# Side-chain swaps in a minibinder against a bacterial Hsp90 activator homologue

A tryptophan sits in one of the target's loops, flanked by an aspartate and a valine and followed by a methionine, glycines and a proline. This loop and a nearby acidic helix formed much of the site for an 85-residue minibinder. The target was a bacterial Activator of Hsp90 ATPase homologue 1/2-like C-terminal domain-containing protein.

Target sequence: MQIEGRTNRVELASVEIEQELTIAAPPAHVYDCYVNGISQWWSRDWVMGGPRTTEIVIEQQPGGRLLEVWEGGGGCLWAFVQSLSPGRMISFSIPEGVMWSGAGMFRLVFADAEDGNGTVLKLSHHCFNQYSEDAHSGYVEGWTELIGRRLKEHAEDRAVDNAVRPGGTLA

Starting binder: MKLDPYEEFALMFELKIKAIKLVRDLKKKGEPSDEEIEEFLRKLREAIEKYRAAGLSEEDLKEVARVAARRLGFDPEELERYLGL

The two are predicted to dock like this:
Amino acid sequence: MQIEGRTNRVELASVEIEQELTIAAPPAHVYDCYVNGISQWWSRDWVMGGPRTTEIVIEQQPGGRLLEVWEGGGGCLWAFVQSLSPGRMISFSIPEGVMWSGAGMFRLVFADAEDGNGTVLKLSHHCFNQYSEDAHSGYVEGWTELIGRRLKEHAEDRAVDNAVRPGGTLA
Amino acid sequence: MKLDPYEEFALMFELKIKAIKLVRDLKKKGEPSDEEIEEFLRKLREAIEKYRAAGLSEEDLKEVARVAARRLGFDPEELERYLGL
Repeated sequence: MQIEGRTNRVELASVEIEQELTIAAPPAHVYDCYVNGISQWWSRDWVMGGPRTTEIVIEQQPGGRLLEVWEGGGGCLWAFVQSLSPGRMISFSIPEGVMWSGAGMFRLVFADAEDGNGTVLKLSHHCFNQYSEDAHSGYVEGWTELIGRRLKEHAEDRAVDNAVRPGGTLA
Repeated sequence: MKLDPYEEFALMFELKIKAIKLVRDLKKKGEPSDEEIEEFLRKLREAIEKYRAAGLSEEDLKEVARVAARRLGFDPEELERYLGL
């Protein structure tokens, strides 16, 4: 609760999103598709720069940057790599000021499917100080499309339309 | 109304999210009726006018219309004309 003398505070809210899906490809392959292939399946509709966005880059080490790059030399920061275990997990800290998410975290876990054939991908997205019905709905819609469909399609060797860099180079 | 570049990007992205959701709702169960298409166009036009009043440029508004058109399979220029862009 706010101390007396402050009159412009807002109610704090958190958004928590947990999704899980099965992908018919080994965990190391799905991980590679995520970290090295993200521009080949990430939708151009889900970037800040729109038609100017040329790629999405993940610097694959603790403290590395997740960047959206625009033609003409600009871009925006989406997150910093908080931790990673290649082939198994990558997590990000999302700093204040990222336009599509409040400050928080985003994590992907790439686990073996129970039958040993494929990946169970677990997605967690948590943030504070950003809530509206439209923003929450946008997160759910975005992850469903981006991870639930697009990454899965790409990792299963299916064509993915309207990607940031369609037909990009294999890793 | 004057937007700084940060505000402009944020509002354009917000409007894109609204447009994508409207398209998804329209296509949820197959081919939409003419009445459903008219309701979609009305809602999208209302959103565009709200964001124009908030200061988004005509170029930003056209980008949103193009996103919607691609997802619907519509001609982008035709949708822009329907939306007054």

All structures and effects here came from computation, not experiment. At the start, the binder's first helix lay against the target's Trp46, Val47, Met48, Trp70 and Met99, while its third helix reached Asp45, Pro51 and Glu145. Each variant was made from the best design so far, called the reference, and compared with it.

## Lys18Ala, Glu63Arg and Arg71Lys

The predicted affinity with Lys18Ala, Glu63Arg and Arg71Lys trailed far behind the reference's. No reliable pose emerged. Binder Lys18 had made no steady contact, Glu63 had rested on the target's Pro51, and Arg71 had formed salt bridges with its Asp45 and Glu145. Lysine may span those carboxylates less well than arginine's broad guanidinium, but no single swap could be blamed.

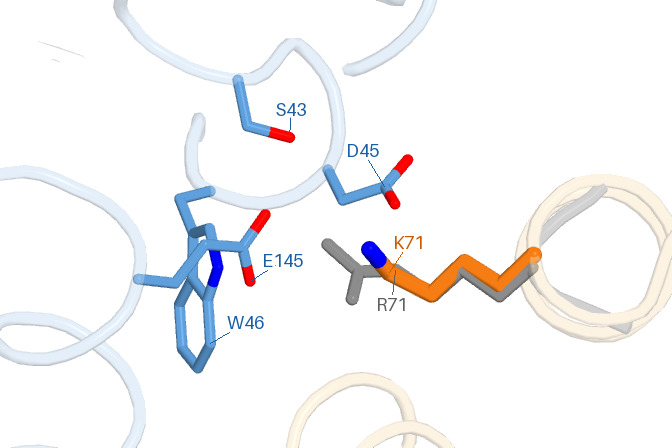
Arg71Lys laid onto the earlier pose near target Asp45 and Glu145, with the old side chain gray, the new one orange and target residues blue. In every panel, a dashed line is a polar contact in that particular model; the description keeps to bonds found in a majority of the models.

## Phe9Leu

Predicted binding improved with Phe9Leu, which was carried forward. In the binder's first helix, phenylalanine had packed against the target's Met48 and Trp70. Leucine kept Trp70 and traded Met48 for Met99, while binder Ile20 gained contact with target Glu141. A smaller, more pliable hydrophobe probably let the helix settle more comfortably.

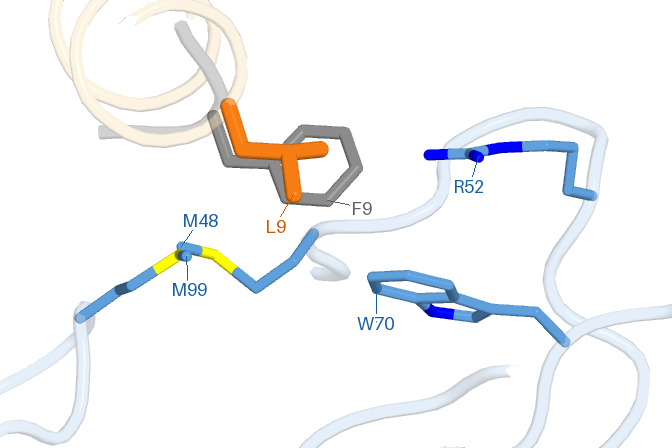
Phe9Leu beside target Met48, Trp70 and Met99.

## Val67Ile and Arg71Tyr

After Val67Ile and Arg71Tyr, modelled binding deteriorated sharply. Both positions lay on the binder's third helix, facing the target's Asp45. Isoleucine only grazed it, where valine had packed against it, and tyrosine offered it a hydrogen bond in place of arginine's salt bridges to Asp45 and Glu145. Contacts with target Val47, Pro51 and Glu141 also lapsed. Removing a positive charge from this acidic patch was a likely cause.

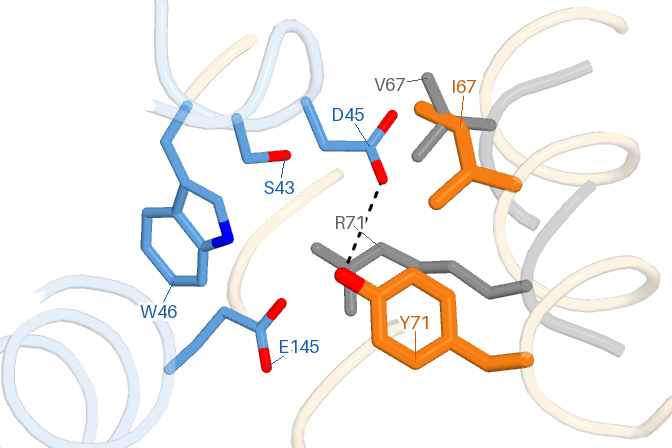
Val67Ile and Arg71Tyr near target Asp45, Trp46 and Glu145.

## Leu9Ile and Arg70Gln

The variant with Leu9Ile and Arg70Gln was predicted to bind about as well as the reference, and was not kept. Isoleucine added the target's Met48 to leucine's contacts, and binder Tyr6 gained a hydrogen bond to the backbone of target Val98. Glutamine lost arginine's salt bridge to target Asp45. Either that bridge was dispensable or the gains offset it.

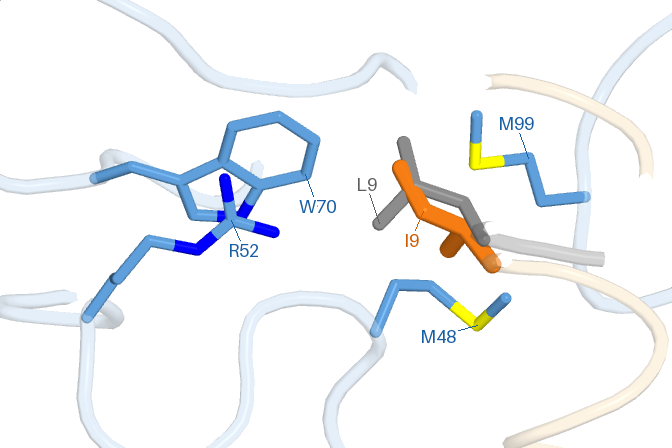
Leu9Ile among target Met48, Trp70 and Met99.

## Phe13Val and Arg70Leu

Together, Phe13Val and Arg70Leu greatly weakened predicted affinity. The complex could not be placed with confidence. Binder Phe13 had nestled among the target's Trp46, Val47, Met48 and Trp100, a space valine could hardly fill. Leucine also could not replace Arg70's salt bridge to target Asp45, but since glutamine had been tolerated there, the missing ring was the stronger suspect.

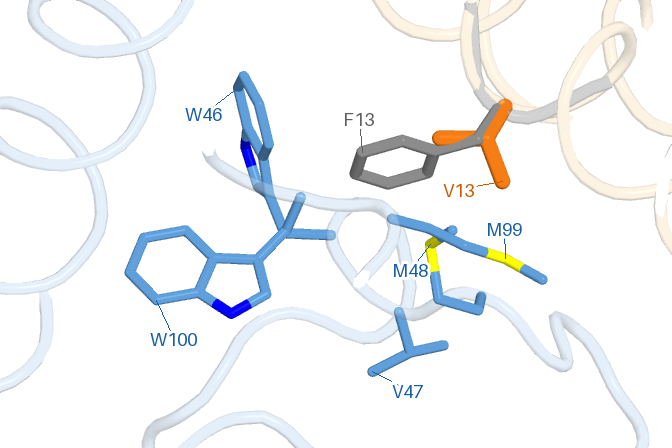
Phe13Val laid onto the earlier pose, near target Trp46, Val47, Met48 and Trp100.

## Tyr6Val, Phe13Ile and Lys21Arg

The computed affinity with Tyr6Val, Phe13Ile and Lys21Arg fell far short of the reference's. Again the pose was uncertain. Binder Tyr6 had packed on target Met99, and Lys21 had hydrogen-bonded to target Ser137 and the Asp134 backbone. Losing the pose with another branched aliphatic residue at position 13 suggested a need for the ring, though neither variant isolated it.

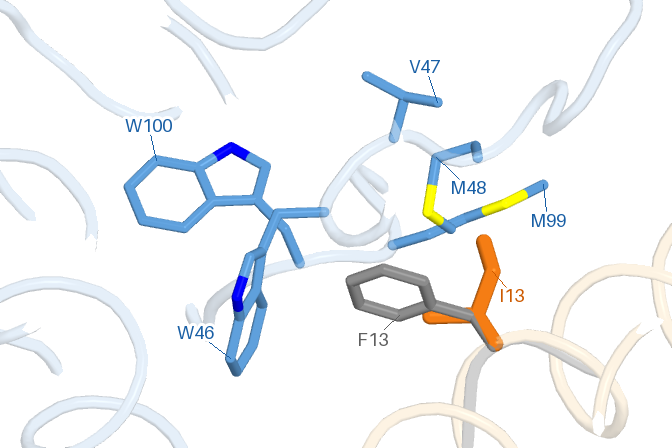
Phe13Ile laid onto the earlier pose, beside target Trp46, Val47, Met48 and Trp100.

## Leu9Val and Glu63Tyr

Modelled binding was better with Leu9Val and Glu63Tyr, and both entered the reference. Binder Glu63 had only leaned on target Pro51, whereas tyrosine covered Gly50 and Pro51 and hydrogen-bonded to the Arg44 backbone. Glycine and proline offer good surfaces for an aromatic ring. Valine kept target Trp70 but exchanged Met99 for Arg52.

The pose shifted, pairing binder Glu8 with target Arg52 and bringing binder Met12 onto Gly49, while binder Lys18 lost a salt bridge to Asp134. Neither swap could claim the gain alone.

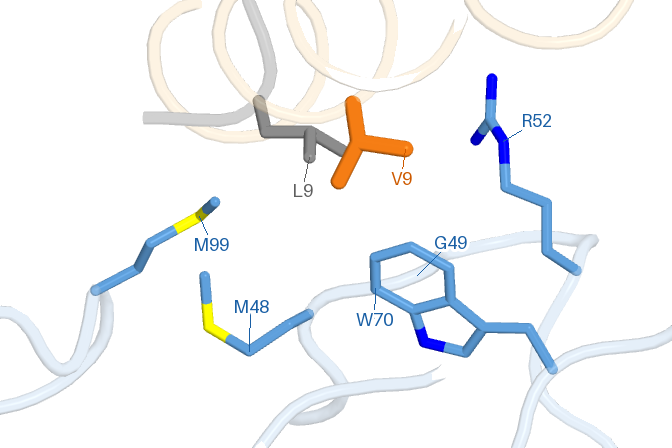
Leu9Val near target Arg52, Trp70 and Met99.

## Arg71Tyr

The variant carrying only Arg71Tyr was predicted to bind worse. In this reference, the binder's arginine had packed on target Trp46 and formed a salt bridge with Glu145, while tyrosine merely lay against Asp45. This isolated swap supported the idea that the acidic patch favored a long cationic side chain.

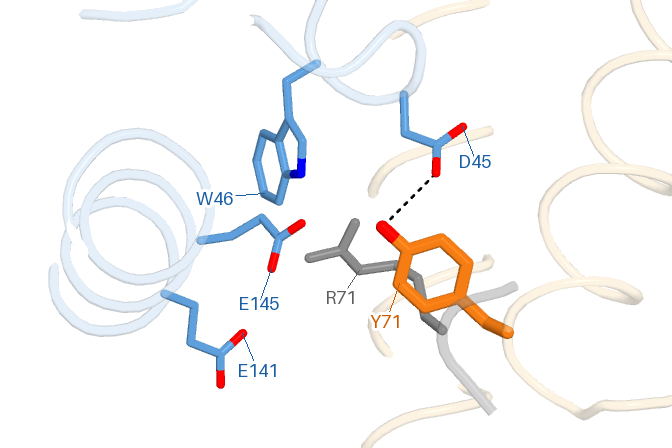
Arg71Tyr near target Asp45, Trp46 and Glu145.

## Glu59Asp and Tyr63Leu

Glu59Asp with Tyr63Leu lowered predicted affinity. In the binder's third helix, the shorter aspartate no longer reached target Pro51. Leucine kept Pro51 but lost Gly50 and, having no hydroxyl, the hydrogen bond to the Arg44 backbone. The pose moved, and the binder's contacts with target Arg52 and Gly49 went too. This fitted a useful role for the tyrosine, although the aspartate may have contributed.

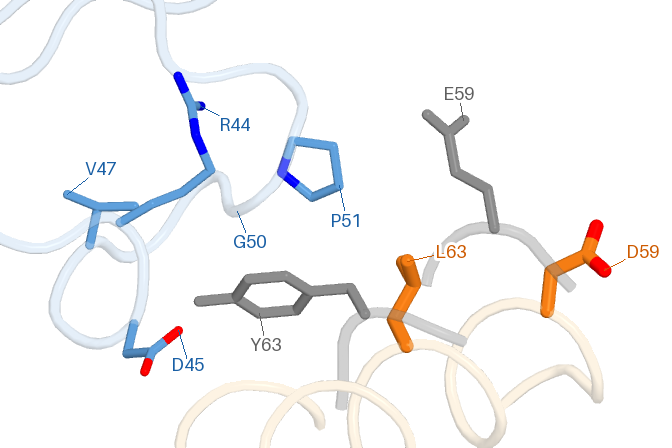
Glu59Asp and Tyr63Leu beside target Arg44, Gly50 and Pro51.

## Ala10Ile and Ile17Val

The modelled affinity with Ala10Ile and Ile17Val exceeded the reference's, and both were kept. Binder Ile10 just brushed the target's Met48 and Met99, which alanine had not reached, and position 17 made no steady contact before or after. Nearby, binder Val9 gained target Met48, Phe13 regained Val47, and Lys16 hydrogen-bonded to the Arg44 backbone, while the third helix shed some packing. The benefit may have come indirectly, from a reseating of the first helix.

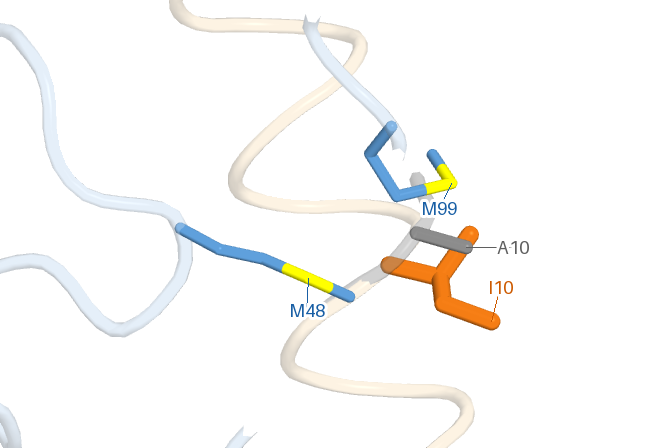
Ala10Ile beside target Met48 and Met99.

## Lys21Ala and Val67Ile

With Lys21Ala and Val67Ile, predicted binding was impaired. Alanine gave up the binder lysine's salt bridge to target Asp134, while isoleucine packed against target Asp45, which valine had by then only grazed. The first helix also lost contacts with target Arg44, Val47 and Glu141. Extra bulk against a carboxylate was probably poor compensation for a charge pair.

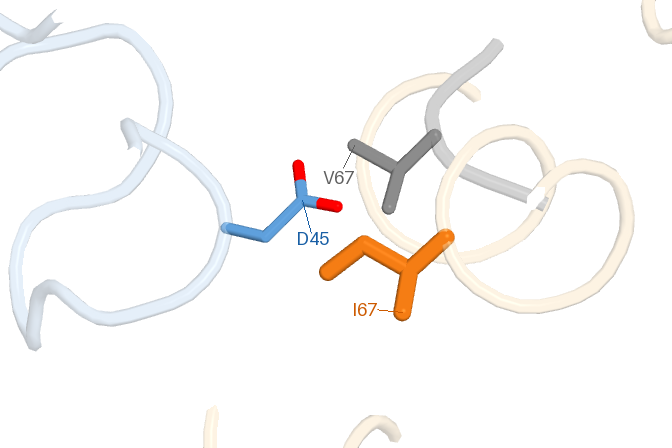
Val67Ile beside target Asp45.

## Val9Leu, Lys21Ala and Val67Ile

Computed binding also deteriorated after Val9Leu, Lys21Ala and Val67Ile. Binder Leu9 touched only target Trp70, where valine had also reached Met48 and Arg52. As before, Ile67 packed on target Asp45 and the Asp134 salt bridge vanished. Because the other two swaps had already scored worse as a pair, this said little about leucine itself.

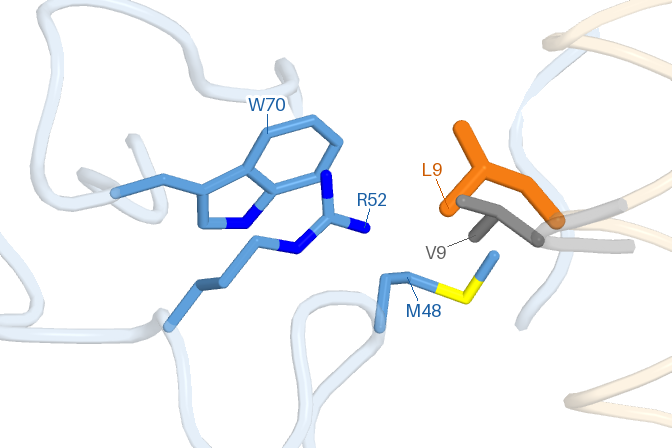
Val9Leu near target Met48, Arg52 and Trp70, with the old binder laid onto the new pose.

## Arg70Tyr and Arg71His

The variant with Arg70Tyr and Arg71His was expected to bind far worse. Binder Tyr70 reached the target's Asp161 and Asn162, and His71 hydrogen-bonded to its Asp45, but the arginines' salt bridges to Asp45 and Glu145 were gone. Largely neutral side chains apparently could not stand in for positive charge here.

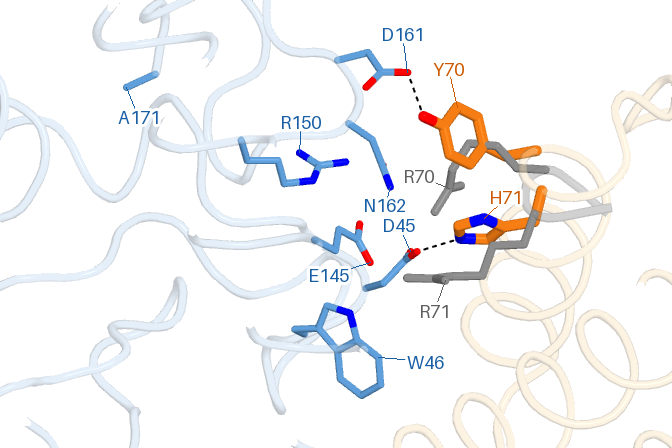
Arg70Tyr and Arg71His near target Asp45, Glu145, Asp161 and Asn162.

## Met12Trp and Arg70Ala

Met12Trp with Arg70Ala sharply reduced predicted affinity. The binder's new tryptophan kept methionine's contact with target Gly49 and added Pro51, while alanine lost the salt bridge to Asp45. Binder Lys16 and Tyr63 both lost their hydrogen bonds to the target's Arg44 backbone. The indole may have wedged the loop away, adding to any cost of the missing charge.

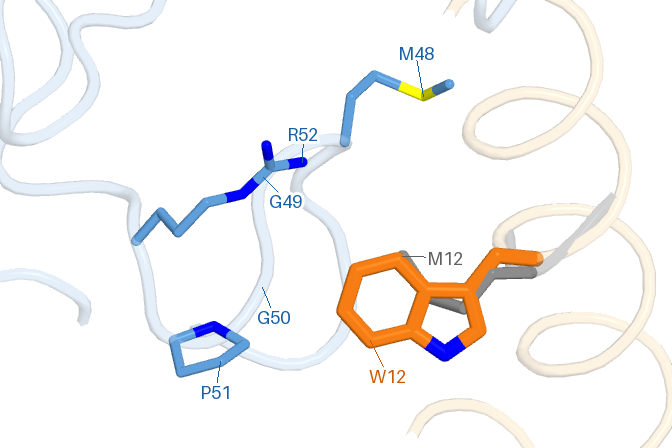
Met12Trp beside target Gly49, Gly50 and Pro51, with the old binder laid onto the new pose.

## Tyr6Glu, Val9Leu and Val23Ala

The computed affinity with Tyr6Glu, Val9Leu and Val23Ala surpassed the reference's, and all three were kept. Binder position 6 moved from target Trp70 to Met99, and Leu9 packed on both, giving up valine's Met48 and Arg52. Position 23 had no steady contact in either form. Binder Ile10 now packed on target Met99, and Phe13 and Val17 on Trp46, though contacts with Gly49 and Arg44 lapsed. Closer hydrophobic packing was a plausible explanation, but the contacts did not reveal which swap mattered.

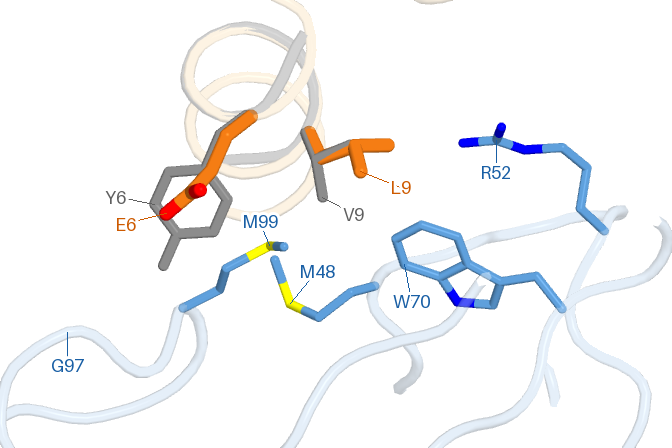
Tyr6Glu and Val9Leu near target Trp70 and Met99, with the old binder laid onto the new pose.

## What this target wants from a binder

That last variant was the best overall, with a confidently modelled interface and far better predicted binding than the start. It carried Tyr6Glu, Phe9Leu, Ala10Ile, Ile17Val, Val23Ala and Glu63Tyr.

Final binder: MKLDPEEELILMFELKVKAIKLARDLKKKGEPSDEEIEEFLRKLREAIEKYRAAGLSEEDLKYVARVAARRLGFDPEELERYLGL

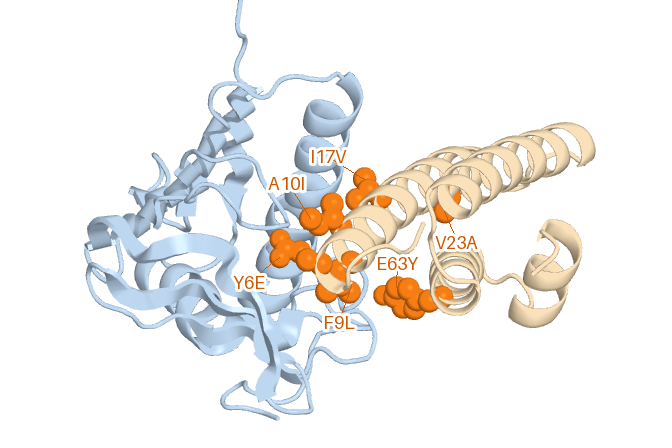
The whole final complex, with the target pale blue, the binder pale orange and side chains that differ from the start as orange spheres.

The predictions favored a hydrophobic face on the binder's first helix: Phe13 against the target's Trp46, Val47 and Met48, a medium-sized aliphatic residue at position 9 against Trp70, and Ile10 against Met99. Binder Val17 and Ile20 added packing on target Trp46, and Lys16 hydrogen-bonded to that loop's backbone. On the third helix, they favored tyrosine at position 63, over the target's Gly50 and Pro51.

Around this core, the models favored positive charge. Binder Arg71 paired with target Asp45 and Glu145, and every variant replacing it fared worse. Binder Lys18, Lys21 and Arg24 met the target's Asp134, Ser137 and Glu141, while the case for Arg70 was less firm. The predictions argued against neutralizing position 71 and, from combined swaps only, against shrinking Phe13, removing Lys21, or adding bulk at positions 12 and 67.